The site on this target, a PqqD family peptide modification chaperone from an Actinomycetes bacterium, poses a mixed chemical problem. Its largely helical surface sets leucines and alanines among glutamates, so a binder has to cover greasy patches while leaving the acidic groups with water or a polar partner. Every structure and binding outcome here is a computer prediction, with nothing measured in an assay.

The target sequence is: MVIWSRAGNVLWRSVPGYLVLATDGGTPSEVFGSGSEVWELLQHPVETEALVTALAEAYSTTVELVRPAVERLLEQLLAGGYVEQTG

The starting binder, a nanobody, is: QVQLVESGGGPVEAGGSLRLSCAASGRTSYRYADAWFRQAPGKEREFLSVLWHFRDKPSIADSVKGRFTMSRDPAKITVYLQMNGLKPEDTAVYYCAATSRLPRGSSRSPSTYDDWGQGTQVTVSS

The predicted pose of the binder on its target:
Amino acid sequence: MVIWSRAGNVLWRSVPGYLVLATDGGTPSEVFGSGSEVWELLQHPVETEALVTALAEAYSTTVELVRPAVERLLEQLLAGGYVEQTG
Amino acid sequence: QVQLVESGGGPVEAGGSLRLSCAASGRTSYRYADAWFRQAPGKEREFLSVLWHFRDKPSIADSVKGRFTMSRDPAKITVYLQMNGLKPEDTAVYYCAATSRLPRGSSRSPSTYDDWGQGTQVTVSS
Repeated sequence: MVIWSRAGNVLWRSVPGYLVLATDGGTPSEVFGSGSEVWELLQHPVETEALVTALAEAYSTTVELVRPAVERLLEQLLAGGYVEQTG
Repeated sequence: QVQLVESGGGPVEAGGSLRLSCAASGRTSYRYADAWFRQAPGKEREFLSVLWHFRDKPSIADSVKGRFTMSRDPAKITVYLQMNGLKPEDTAVYYCAATSRLPRGSSRSPSTYDDWGQGTQVTVSS
């Protein structure tokens, strides 16, 4: 199982529907939509399955509908150096 | 460790209203969800409502939808359960609960929550 966590030394600000992230000395990245909620849920290390399940339940939808977007976002955050994965 | 303290229970006549409060105190940690449950004599603990930290819209159990609603203060320290149109069947001990970990199971299950208040008695007379 893959566990996700916020990377160290990331500066961020968020409001509903909007998140901006920057690594030390890096160009800020903007994330729209549910990205701010995913970031909030990553306050502690979390498995992919727990993350998609929580979002599906909170929005009364299915894991199948939520998973592709969440996994895509996590890969983008990983590529930007904003999250780390283990497992 | 989060300490949860309920208040606002008591006797009330049928058709009346009560607002329960649940204040979180002590050593703070992020709470992913806050919930209300109740337990009537001889019955299992019943889910009433849940409010996720990242949302402002609560999920309410069908059995009380339209009569009960859940809210919280802007600082997200206190959650409330507004109960309207109370019936004798609503007589129970009301509990607030919180989880500091993402649930592995349903947010409607008591086992999902790792912190519980001591409960406040609501008694609805006919």

Numbering runs sequentially along each chain, without an antibody scheme. In the binder's CDR1 loop, Tyr30 and Tyr32 hydrogen-bond to target Glu40 and the Leu41 backbone, respectively. CDR2 contributes Trp52, His53, Phe54 and Arg55, and CDR3 adds Leu102 and Ser107. Each design is compared with the baseline, the best binder so far.

## Isoleucine at 102

What happens to affinity with isoleucine in place of the binder's Leu102? Predicted affinity holds steady, and the baseline stays. Leucine rests against target Leu41, Val46, Ala50, Leu51 and Ala54. Isoleucine, equally greasy but branched nearer the backbone, keeps all but Leu51, a contact that seems dispensable here.

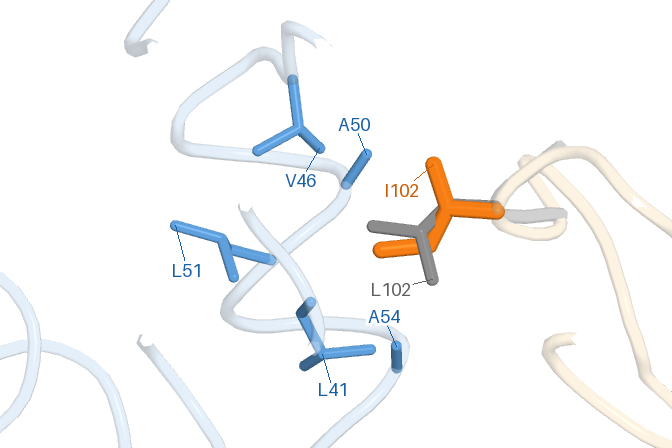
Isoleucine (new, orange) in place of Leu102 (old, gray), with target Leu41, Val46, Ala50, Leu51 and Ala54 in blue. Only one of the repeated predictions is pictured each time, with dashes for its possible hydrogen bonds; the text follows the consensus of the predictions, so the two can differ.

## Phenylalanine at 52

Would phenylalanine in place of Trp52 be preferred over the baseline? No, the baseline is predicted to bind better. Tryptophan lies across target Ala54 and Ala58, whose small side chains leave room for a broad ring. The variant cannot be placed reliably, perhaps because phenylalanine covers less of that surface.

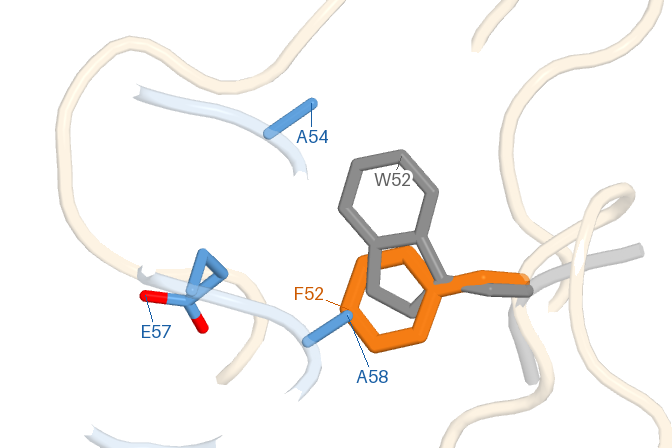
Phenylalanine in place of Trp52, beside target Ala54, Glu57 and Ala58.

## Phenylalanine at 102

Would phenylalanine in place of Leu102 mature affinity? No, computed affinity stays about flat, so leucine remains. The ring meets the same target residues as leucine, Leu51 included, and its extra bulk brings no new partner.

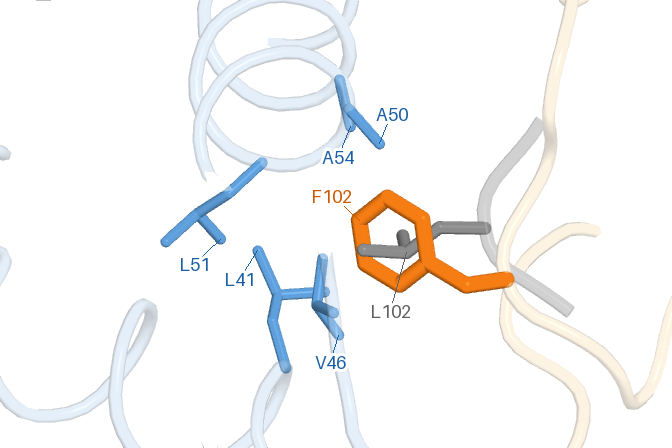
Phenylalanine in place of Leu102, among target Leu41, Val46, Ala50, Leu51 and Ala54.

## Leucine at 54

Does leucine in place of Phe54 damage binding? It does; predicted binding suffers badly. Phenylalanine nestles among target Glu37, Leu41, Leu55, Ala58 and Tyr59. Leucine gives no dependable pose, suggesting that greasiness is insufficient without the ring's size and flat shape.

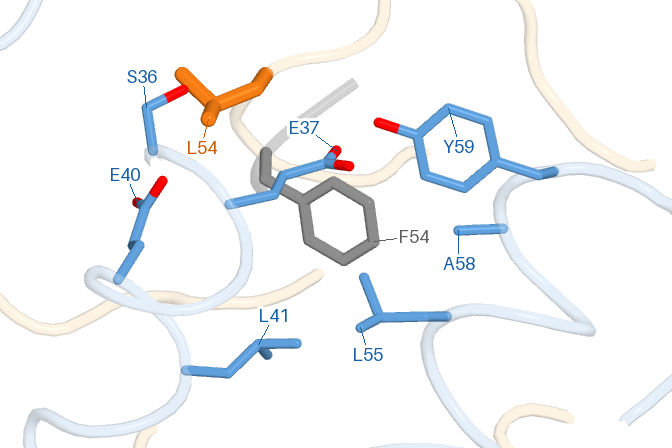
Leucine in place of Phe54, near target Glu37, Leu41, Leu55 and Tyr59.

## Tyrosine at 54

How does affinity respond to tyrosine in place of Phe54? Predicted affinity falls, and the binding arrangement becomes uncertain. Tyrosine keeps the ring but adds a hydroxyl, which may be crowded or short of hydrogen-bond partners near target Leu41 and Leu55.

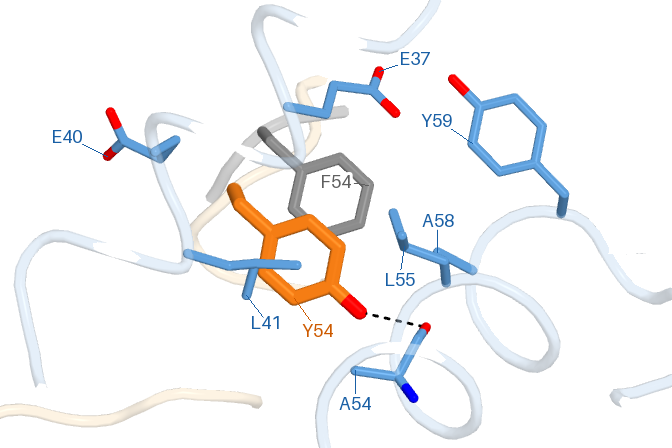
Tyrosine in place of Phe54, near target Glu37, Leu41, Leu55 and Tyr59.

## Tryptophan at 102

Would tryptophan in place of Leu102 engage the target better? No, the prediction favors the baseline. No trustworthy pose emerges. Since isoleucine and phenylalanine both fit this baseline, the double ring may exceed the space around target Leu41 and Val46.

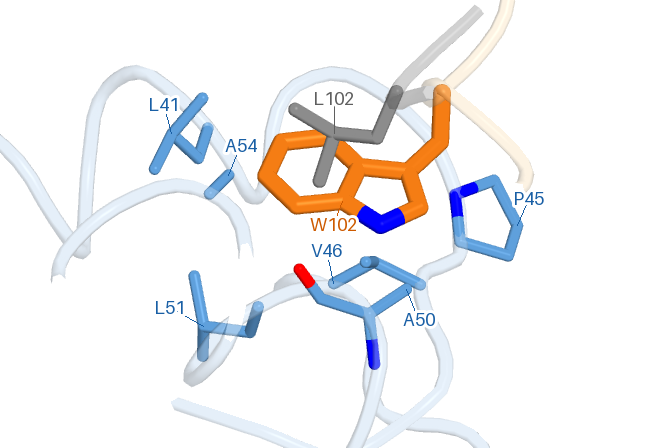
Tryptophan in place of Leu102, near target Leu41, Val46, Ala50 and Leu51.

## Arginine at 54

Is arginine in place of Phe54 an affinity-maturing replacement? No, it severely erodes modelled affinity. Nearby target Glu37 and Glu40 could attract a positive charge, but no convincing complex forms. As with leucine and tyrosine, the likely problem is losing a plain aromatic ring suited to the nonpolar pocket.

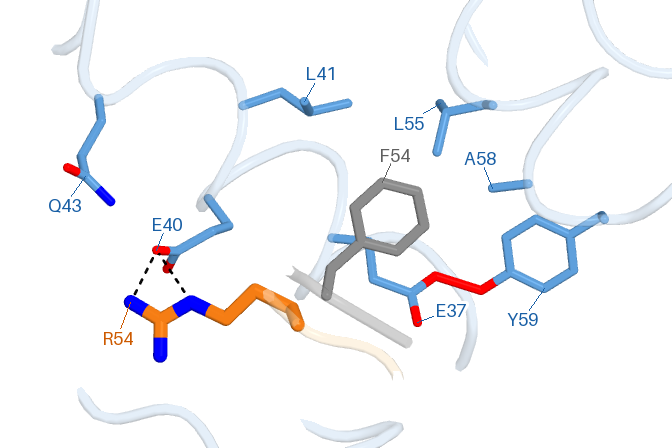
Arginine in place of Phe54, near target Glu37, Glu40, Leu41 and Tyr59.

## Threonine at 103

Does threonine in place of Pro103 harm binding? It doesn't; predicted binding improves, and this becomes the baseline. Proline makes no consistent target contact, and threonine only grazes target Ala50.

The larger shifts are elsewhere. Binder Arg104 now meets target Glu49, and binder Ser106 hydrogen-bonds to target Glu57. Meanwhile, binder His53 loses its hydrogen bond to target Glu40, and binder Arg55 stops leaning against target Ala58. Proline restricts the backbone, so removing it may let CDR3 settle closer to the glutamates.

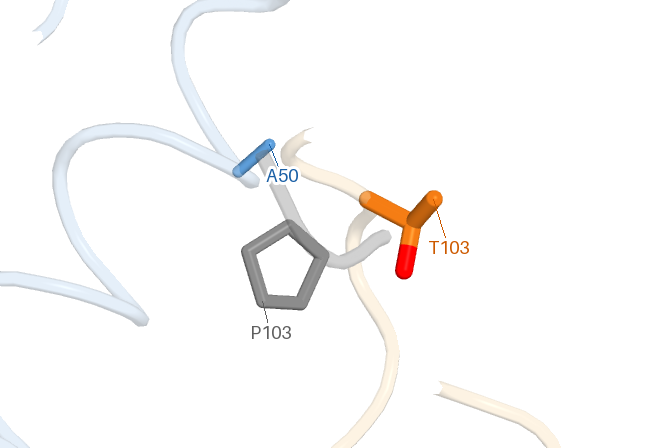
Threonine in place of Pro103 beside target Ala50, with the old binder laid onto the new pose.

## Glycine at 55

What does glycine in place of Arg55 do to affinity? Predicted affinity falls sharply. Arginine hydrogen-bonds to the backbone of target Ala58 and lies against Tyr59. Glycine has no side chain for either job and may also loosen the loop; the variant's position is unresolved.

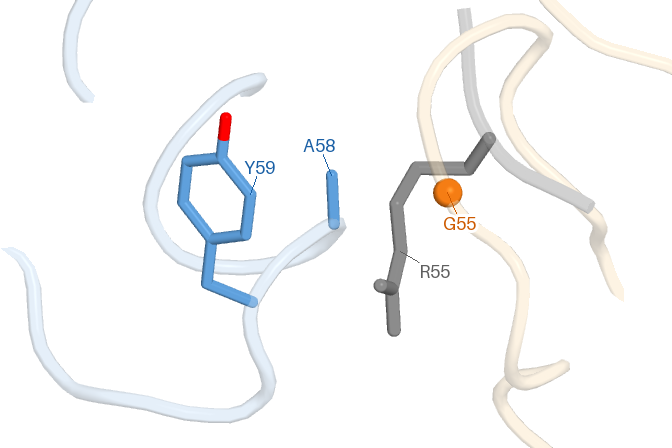
Glycine in place of Arg55, beside target Ala58 and Tyr59.

## Arginine at 52

Would arginine in place of Trp52 be preferred? No, the baseline is expected to bind far better. The variant finds no reliable fit. A flexible, charged chain is probably a poor substitute for a broad ring over target Ala54 and Ala58, even with Glu57 nearby.

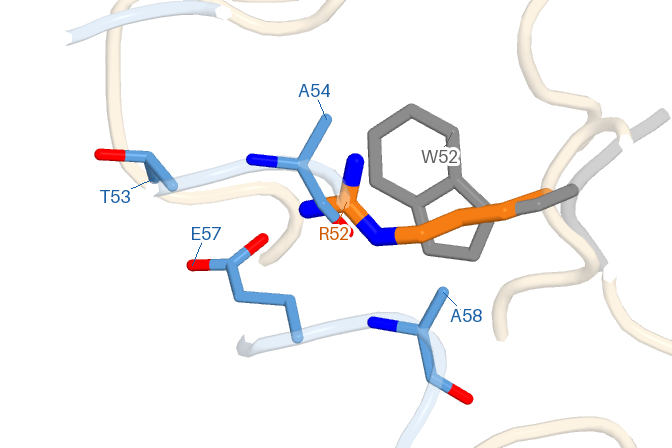
Arginine in place of Trp52, laid onto the earlier pose near target Ala54, Glu57 and Ala58.

## Phenylalanine at 102, with Thr103

Does phenylalanine in place of Leu102 mature affinity now that Thr103 is its neighbor? No, predicted affinity erodes steeply. Leucine here touches target Leu41, Val46 and Ala54, while the variant cannot be docked with confidence. The same replacement was neutral beside proline, so the altered loop may leave less room for a ring.

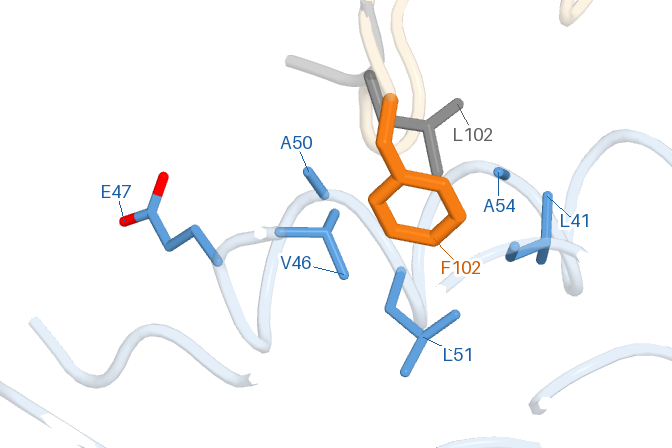
Phenylalanine in place of Leu102, laid onto the earlier pose near target Leu41, Val46 and Ala54.

## Leucine at 103

Is leucine in place of Thr103 damaging? It is; modelled binding suffers. Threonine only skims target Ala50, and leucine yields no settled pose. Leucine also frees the backbone from proline's ring, so threonine's small size, branching or hydroxyl probably matters too.

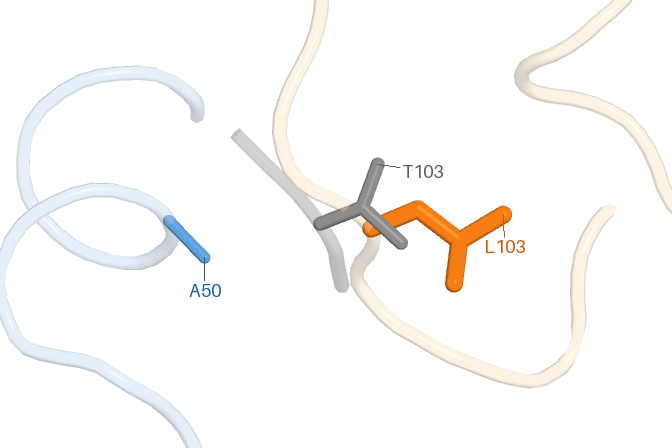
Leucine in place of Thr103, beside target Ala50.

## Threonine at 100

What happens to affinity with threonine in place of Ser100? Predicted affinity rises, and Thr100 joins Thr103 in the baseline. Both serine and threonine merely brush target His44, so the contacts do not explain the gain. The added methyl group might steady CDR3.

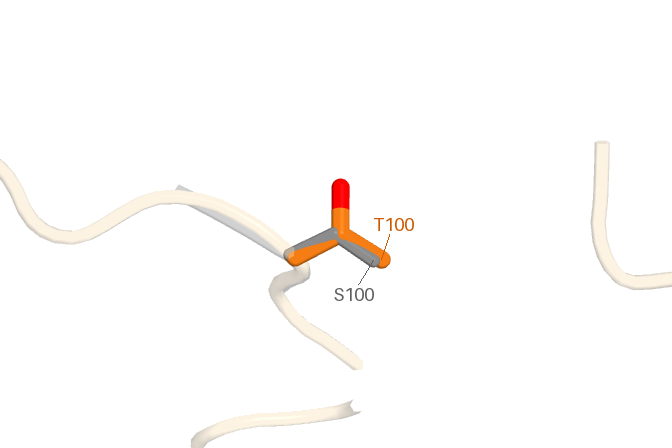
Threonine in place of Ser100, with no target residue close enough to draw.

## Isoleucine at 102, with Thr100 and Thr103

Would isoleucine in place of Leu102 be preferred in this loop? No, the baseline is predicted to bind better. Isoleucine keeps target Leu41, Val46 and Ala54 and adds Ala50, which binder Arg104 also reaches. These added contacts do not account for the loss. Branching near the backbone, tolerated earlier, may suit this loop less well.

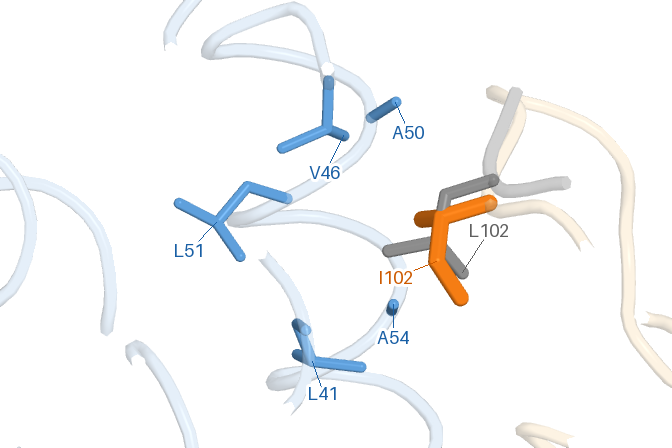
Isoleucine in place of Leu102, among target Leu41, Val46, Ala50, Leu51 and Ala54.

## Arginine at 52, with Thr100

Can arginine in place of Trp52 mature affinity on this baseline? No, computed affinity again drops heavily. Tryptophan still covers target Ala54 and Ala58, and arginine again leaves the complex ill-defined. Together with the phenylalanine result, this points to a need for a wide aromatic face.

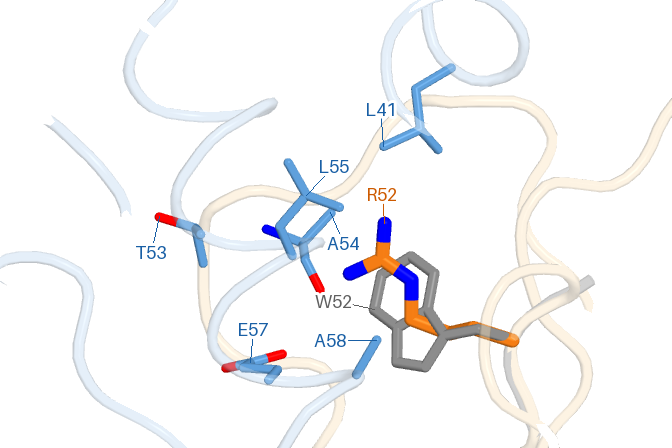
Arginine in place of Trp52, laid onto the earlier pose near target Ala54, Leu55, Glu57 and Ala58.

## Aspartate at 55

Does aspartate in place of Arg55 hurt binding? It does; predicted binding suffers greatly, and no credible pose appears. Like glycine, aspartate cannot donate a side-chain hydrogen bond to the target's Ala58 backbone or match arginine's reach along Tyr59. Its negative charge may be a further liability on this acidic surface.

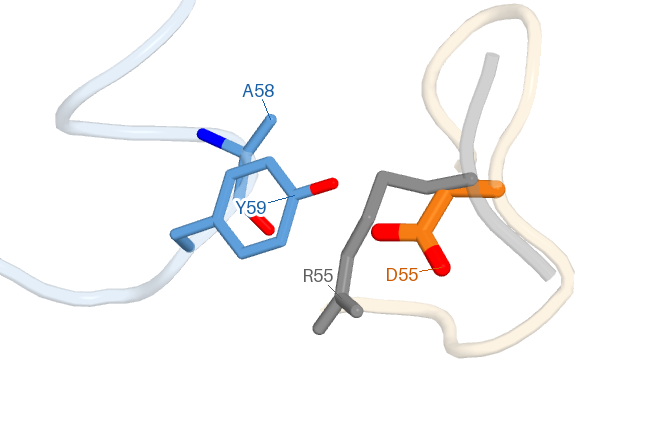
Aspartate in place of Arg55, laid onto the earlier pose beside target Ala58 and Tyr59.

## Tryptophan at 53

Where does affinity go with tryptophan in place of His53? Predicted affinity falls. Histidine has only a glancing contact with target Glu40 in this baseline, and so does tryptophan. The bigger ring gains no partner, and the contacts leave the loss unexplained.

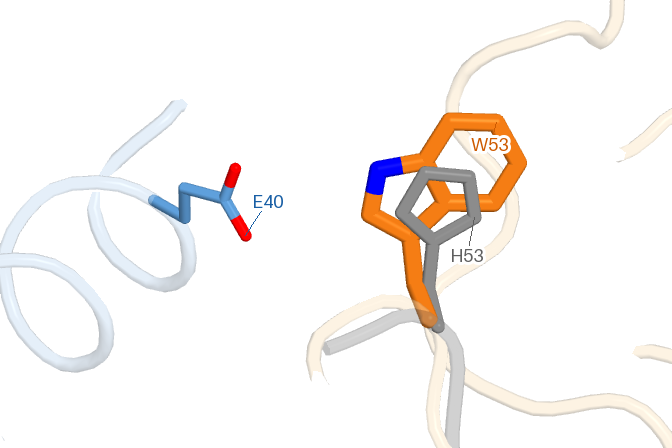
Tryptophan in place of His53, beside target Glu40.

## Methionine at 99

Would methionine in place of Thr99 be preferred over the baseline? Yes, it is predicted to bind better and is carried forward. Neither side chain holds a steady target contact, but binder Tyr32 now also touches target Gln43. The effect is probably indirect, perhaps through packing within the nanobody.

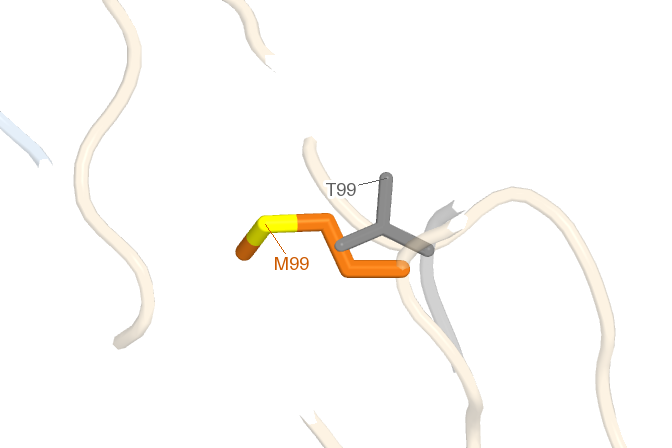
Methionine in place of Thr99, with no target residue close enough to draw.

## What this target wants

The best design combines Met99, Thr100 and Thr103. It is predicted to bind far better than the starting nanobody, although confidence in its interface is only moderate.

Its sequence is: QVQLVESGGGPVEAGGSLRLSCAASGRTSYRYADAWFRQAPGKEREFLSVLWHFRDKPSIADSVKGRFTMSRDPAKITVYLQMNGLKPEDTAVYYCAAMTRLTRGSSRSPSTYDDWGQGTQVTVSS

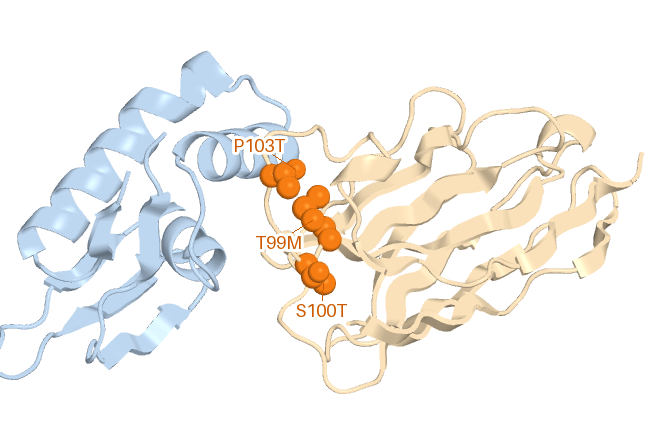
The whole final complex, with the target pale blue, the binder pale orange and the side chains that differ from the start as orange spheres.

The predictions favor a nonpolar core: binder Trp52 spread over target Ala54 and Ala58, Phe54's plain ring among target Leu41, Leu55 and Tyr59, and a compact Leu102 against target Leu41 and Val46.

Around that core, they favor hydrogen-bond donors and positive charge. Binder Arg55 bonds to the target's Ala58 backbone. Binder Tyr30 and Tyr32 hold target Glu40 and the Leu41 backbone, Ser106 and Ser107 bond to target Glu57, and Arg104 forms a salt bridge with target Glu47. Of these, only Arg55 is tested by replacement.

The predictions argue against arginine at binder positions 52 and 54, a smaller ring at 52, leucine or tyrosine at 54, glycine or aspartate at 55, and extra bulk at 53, 102 or 103. They favor keeping the core intact and tuning the CDR3 residues that hardly meet the target, with methionine at 99 and threonine at 100 and 103.